# Reading the interface of a minibinder for a DUF4326 protein

The target is a DUF4326 domain-containing protein from a marine sediment metagenome, and its partner is an 83-residue minibinder.

Target sequence: MEKVVNIGIVNGIRPYYDIYIGRGLYYPNARFSQSKWHNPFRVKKFGLKKALELYEKHIRNNVRLWNALHELKNKVLGCWCKPEPCHGDILIKLLKEKSEN

Starting binder: NDEEENPEESPVMRKAIRRLARVLREEAGFTSTVIKQFVRAARDAENVGEFKEIVLYFMEKHGLSEAVGIKLIKLFSAALKAQ

In silico complex, binder last:
């Protein structure tokens, strides 16, 4: 069963994840390469609700990402956002929707 | 001084960023070059999780102490909640 986890270090250990879904983090060297699943709609610009709404449209309207959703099945998705709602929740919703139709 | 400013950045966050820079200079002894790198990254962070990763990077790369890192995280977190 797929789920979203915060991969911030806990007690010196990176929590397990299969697929990173976040933005590229470069300070100045790459710490995390940008995921194709990143949310290009910045929460700072749009607010959380609107950013997630735009993200859903982004996935639905992008044939390559829509057809790739199956890659997320039974995967642990790594982000920085939990326990707050995030774009990973949208991915799980859409994967379930696609699988049920 | 604010050549790296983010147009969507709130006054509360801008003030917090200046406080972070002061802490790094006065309590960590970082050079202005290292502080500018930190500030640029901090302005880009969307949430506390991303900011914690920045702090971890600077602990690993530049010897930032855990005690100062915790202080920076508290300051940044408070600013996010206030904006």
């Amino acid at each position: 069963m797929e789920k979203v986890v915060n991969i911030g270090i806990v007690n010196g250990i990176r929590p397990y994840y299969d697929i990173y879904i976040g933005r590229g983090l470069y300070y100045p060297n790459a710490r995390f390469s940008q995921s194709k699943w990143h949310n290009p709609f910045r929460v700072k610009k749009f607010g959380l609700k609107k950013a997630l709404e735009l993200y859903e449209k982004h996935i639905r309207n992008n044939v390559r990402l829509w057809n790739a959703l199956h890659e997320l099945k039974n995967k642990v998705l790594g982000c920085w956002c939990k326990p707050e709602p995030c774009h990973g929740d949208i991915l799980i919703k859409l994967l379930k929707e696609k699988s049920e139709n | 001084n604010d050549e790296e400013e983010n147009p969507e950045e709130s006054p509360v966050m801008r003030k917090a960023i200046r406080r972070l820079a002061r802490v790094l200079r006065e309590e960590a002894g970082f050079t202005s070059t290292v502080i500018k790198q930190f500030v640029r990254a901090a302005r880009d962070a969307e949430n506390v999780g991303e900011f914690k990763e920045i702090v971890l990077y600077f602990m690993e790369k530049h010897g930032l102490s855990e005690a100062v890192g915790i202080k920076l995280i508290k300051l940044f977190s408070a600013a996010l909640k206030a904006q």

The binder starts with helices 2 and 3 against a surface made mostly of loops. Its acidic D44, E46, E50, E53 and E60 pair with the target's R14, R23, R31 and R42, while its A41, I54 and Y57 rest on target Y27. All structures here are modelled, so take every effect on binding as computed rather than measured.

Mutations are always in the binder. Each variant is made from, and compared with, the best so far, called the working design.

## Variant 1

Problem: What do D44E, E46P and E50L do to predicted affinity?

Solution: They lower it sharply. No reliable pose emerges. The original acids, in and after helix 2 and in helix 3, paired with target R23 and R42, so removing two plausibly hurts.

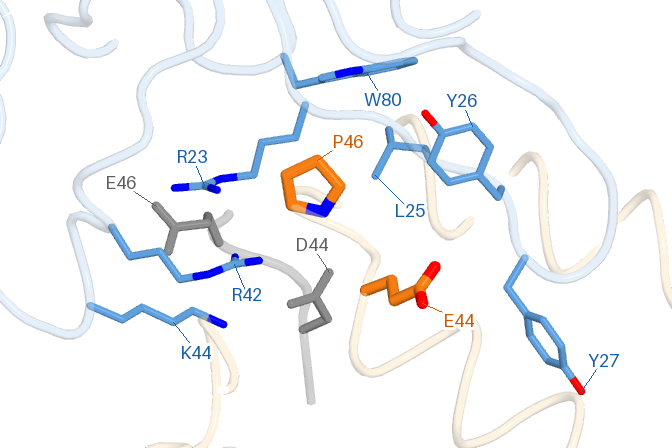
E46P and D44E near target R23 and R42, with old side chains gray, new ones orange and target residues blue. These views use one predicted model apiece and draw its polar contacts as dashes; the discussion ignores those that don't recur across predictions.

## Variant 2

Problem: Could A42R, E50M and Y57S cost the binder some grip?

Solution: Yes, the modelled grip loosens. M50 keeps target W80 but cannot pair with R23, and the small S57 loses target Y27. The new helix 2 arginine sits near target K44, probably repelling it.

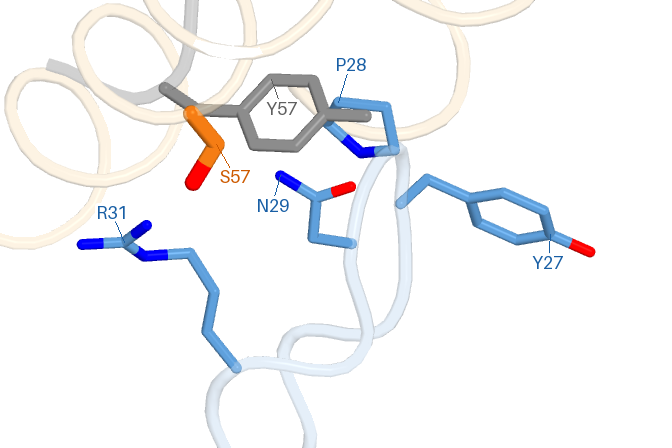
Y57S with target Y27, P28 and R31.

## Variant 3

Problem: Are A41G, E50R, Y57D and E60W expected to increase affinity?

Solution: No, a large decrease is expected. R50 gains backbone hydrogen bonds but sets a positive charge beside target R23. G41 only grazes target Y27, D57 makes no lasting contact, and W60 gives up the salt bridge to target R31.

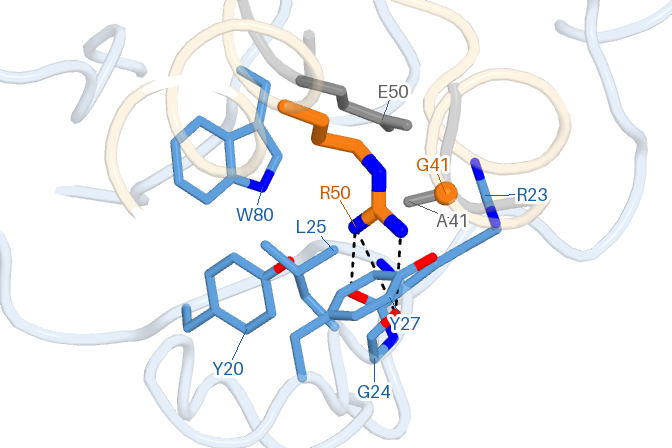
E50R and A41G with target R23, Y27 and W80.

## Variant 4

Problem: Is predicted binding gained or reduced with A41E, D44Y and A45R?

Solution: Reduced. E41 and R45, around the end of helix 2, add hydrogen bonds to the target backbone. These apparently cannot offset the salt bridges lost from binder positions 44 and 46 to target R23 and R42.

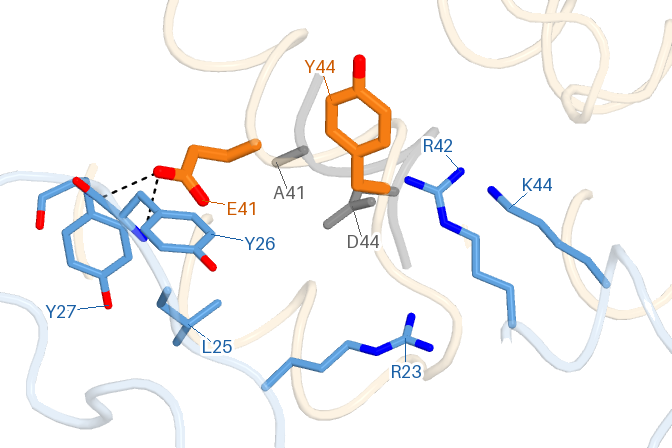
D44Y and A41E with target R23, Y27 and R42.

## Variant 5

Problem: Should R43E, E50D, L56F and Y57F bind worse than the working design?

Solution: Yes, far worse in the prediction, with no dependable pose. In helix 3, the shorter D50 may struggle to reach target R23, and F57 lacks the hydroxyl for a hydrogen bond to target Y27's backbone. Neither change is tested alone.

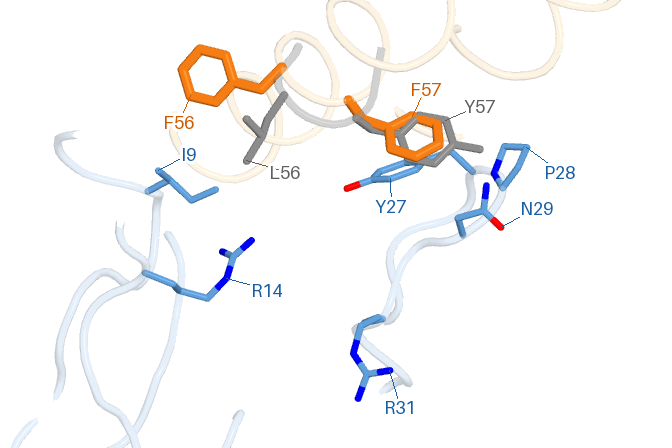
Y57F and L56F with target I9, Y27 and R31.

## Variant 6

Problem: What do N6D, E8D, E46Q and Y57M do to predicted affinity?

Solution: They raise it, and this becomes the working design. In the N-terminal loop, D6 gains a salt bridge to target K44 while D8 stays against K45. Q46 drops its charge pairing with target R42 but still hydrogen-bonds to V43's backbone. Flexible M57 lies on target P28, N29 and R31. The four mutations share the credit.

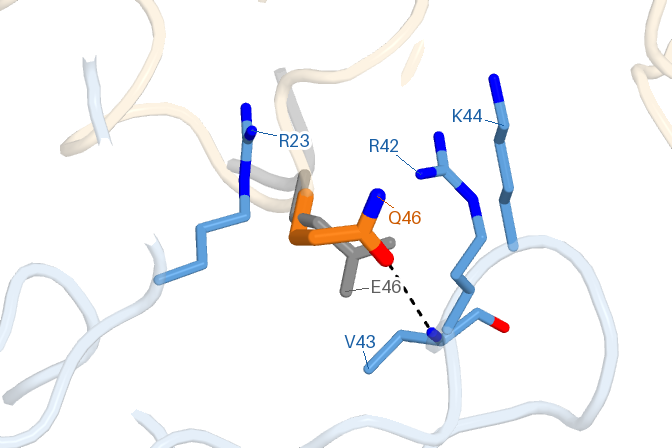
E46Q with target R42 and V43.

## Variant 7

Problem: Could D6N, T31S, M57Y and K61N weaken the grip?

Solution: Yes, the predicted grip loosens greatly. Neutral N6 loses target K44, and the shorter N61 in helix 3 loses target P28. Y57 settles on target Y27 and P28, while loop position 31 stays outside the interface.

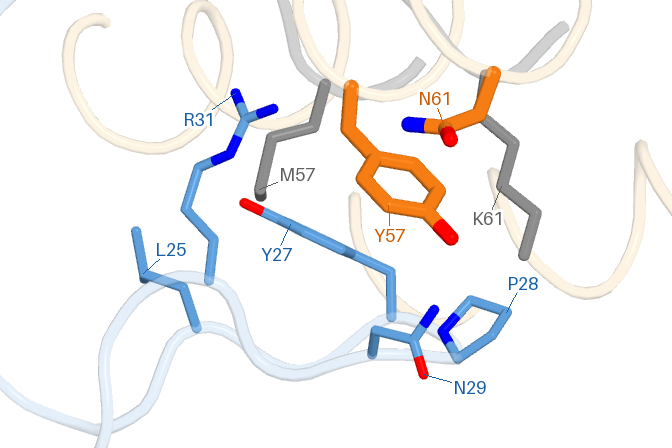
M57Y and K61N with target Y27 and P28.

## Variant 8

Problem: Are A41N, Q46Y and K61Q expected to increase affinity?

Solution: No, a decrease is expected. Bulky Y46 trades the backbone hydrogen bond to target V43 for one to N39. Q61 touches target P28 but loses lysine's hydrogen bond there, and N41 merely brushes target R23 and Y27.

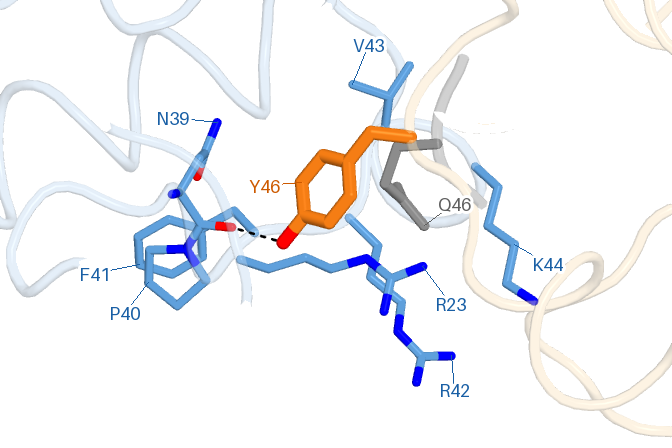
Q46Y with target N39, R42 and V43.

## Variant 9

Problem: Is predicted binding gained or reduced with E50Y, E53Q and K61P?

Solution: Greatly reduced, and the pose is uncertain. The two glutamates had paired with target R14, R23 and R31, which neutral replacements cannot do. Proline may also distort helix 3.

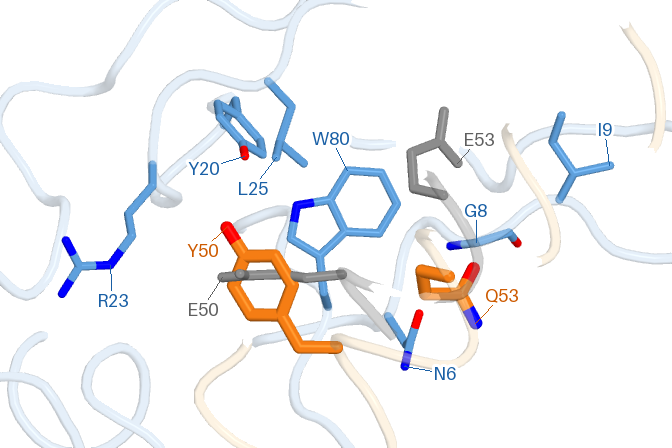
E53Q and E50Y with target R23, L25 and W80.

## Variant 10

Problem: Should F51L, M57Y, K61E and H62D, all in helix 3, bind worse than the working design?

Solution: Yes, worse is the prediction. Y57 regains its backbone hydrogen bond to target Y27, but D62 loses histidine's bond to that residue. E61 leaves target P28 to pair with R31, which binder E53 releases, suggesting an exchange with little gain. Position 51 makes no lasting target contact.

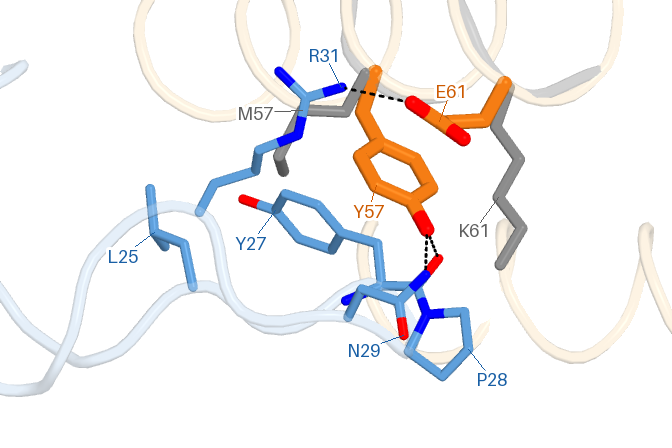
M57Y and K61E with target Y27, P28 and R31.

## Variant 11

Problem: What do A41L, E53Y and E60M do to predicted affinity?

Solution: They lower it. L41 still meets target Y27, and Y53 still lies against target L25, F32 and W80. However, the salt bridges from positions 53 and 60 to target R14 and R31 vanish, so packing alone seems insufficient.

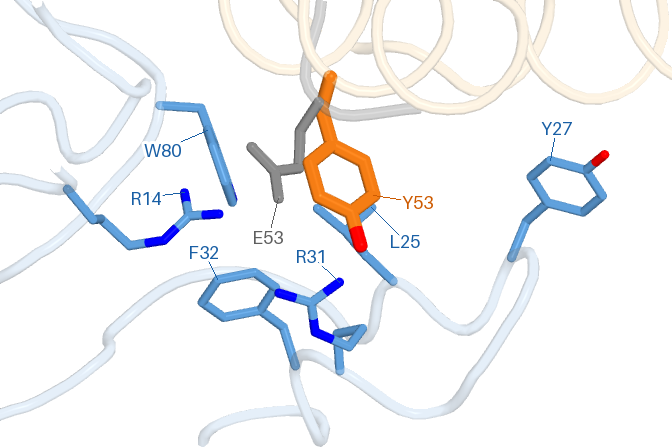
E53Y with target R14, R31, F32 and W80.

## Variant 12

Problem: Could A45Q, M57W and K61F cost the binder some grip?

Solution: Yes, the computed grip loosens greatly, leaving no trustworthy pose. A45 only skimmed target R23, whereas M57 and K61 both lay against target P28. Two large rings may crowd that loop.

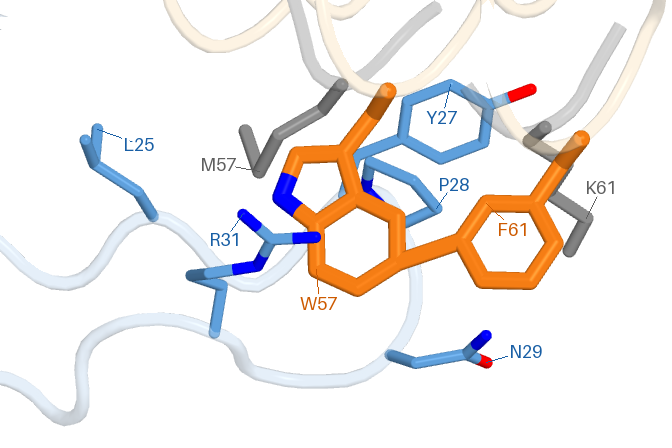
M57W and K61F with target Y27, P28 and R31.

## Variant 13

Problem: Are D8E, A45G and E50D expected to increase affinity?

Solution: No, a large decrease is expected, without a credible pose. Every charge is preserved, so geometry may matter: D50 has less reach toward target R23 and W80, and glycine could loosen the loop after helix 2.

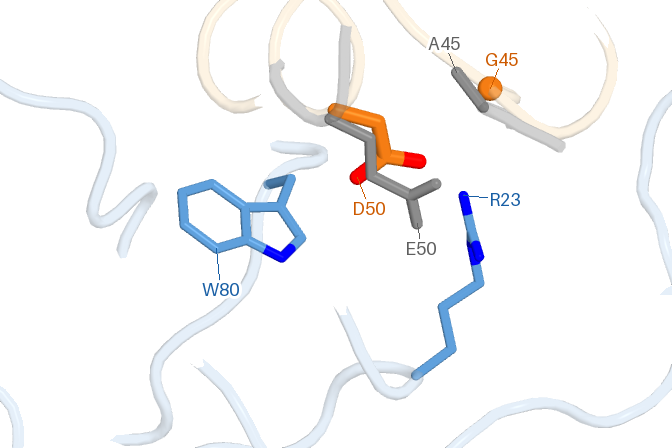
E50D and A45G, laid onto the earlier design's pose, with target R23 and W80.

## Variant 14

Problem: Is predicted binding gained or reduced with R18Y, F30L and A41N?

Solution: Gained, and this becomes the working design. Y18 in helix 1 and L30 in a loop make no lasting target contact, and N41 leaves target Y27 to graze Y26. Binder M57 and K61 now lean on target Y27, but the mutated residues' own contacts do not explain the gain.

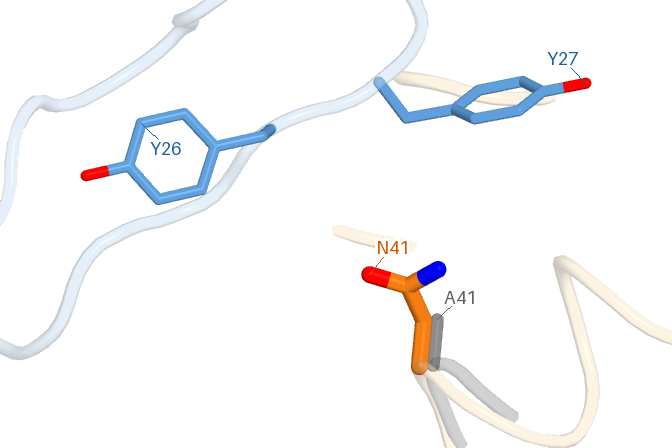
A41N with target Y26 and Y27.

## Variant 15

Problem: Should R14K, A16L and F58Y bind worse than the working design?

Solution: Yes, far worse in the model. The two helix 1 positions remain outside the interface, and Y58 meets target Y27 as phenylalanine did. Binder D6 and D8 lose target K44 and K45, though the local contacts do not show why.

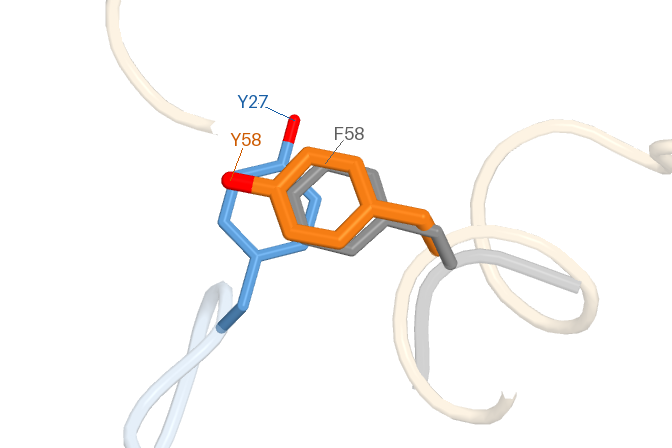
F58Y with target Y27.

## Variant 16

Problem: What do M57Y, K61N and H62N do to predicted affinity?

Solution: They lower it sharply. Y57 touches target Y27 and P28, but both asparagines lose contact. Binder Q37 and F58 also leave target Y27, suggesting that the cluster around this ring comes apart.

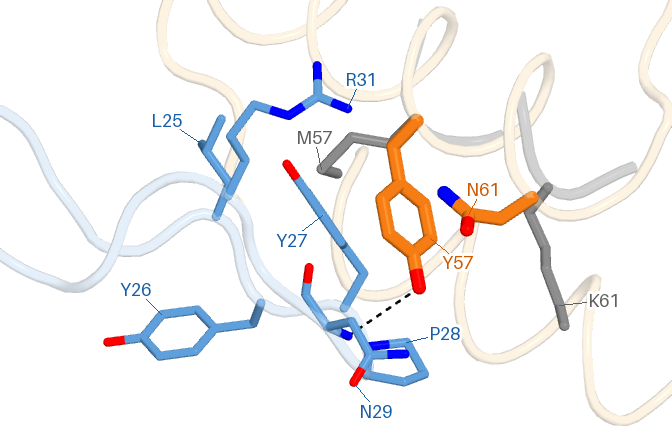
M57Y and K61N with target Y27, P28 and R31.

## Variant 17

Problem: Could D8S, D44K, N47K and E60D weaken the grip?

Solution: Yes, the predicted grip loosens greatly, and no convincing pose remains. Lysines replace residues near target R23, R42 and W80, probably bringing repulsion from the arginines. S8 removes an acid beside target K45, and D60 shortens the reach to target R31.

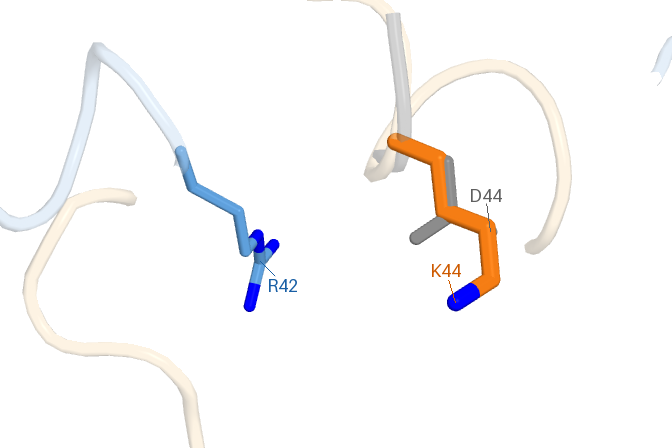
D44K, laid onto the earlier design's pose, with target R42.

## What this target wants

Variant 14 is the best design overall, carrying N6D, E8D, R18Y, F30L, A41N, E46Q and Y57M. It is predicted to bind far better than the start, with a confidently modelled interface.

Final binder: NDEEEDPDESPVMRKAIYRLARVLREEAGLTSTVIKQFVRNARDAQNVGEFKEIVLMFMEKHGLSEAVGIKLIKLFSAALKAQ

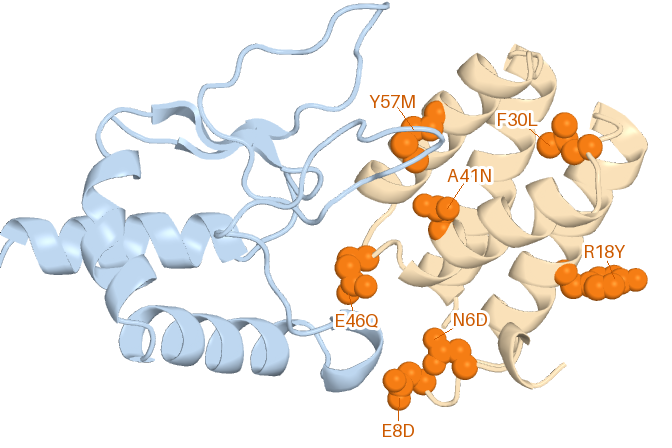
The final complex, with the target pale blue, the binder pale orange and side chains that differ from the start as orange spheres.

Because mutations come in groups, individual preferences are inferences. The predictions favor acids facing this basic surface: binder E50 against target R23 and W80, E53 pairing with target R14 and R31, E60 with target R31, and D6 and D8 beside target K44 and K45. Every variant replacing glutamate at 50, 53 or 60 fares worse, even those using aspartate.

Around target Y27, they favor flexible M57 and K61, aromatic F58, and the hydrogen-bonding Q37 and H62. Binder Q46 supplies a polar link to target V43's backbone, while N47 and L56 cover target W80 and I9.

The predictions argue against new positive charges near the target's arginines and lysines, prolines at the interface, large rings at binder positions 57 and 61, and trading helix 3's salt bridges for packing.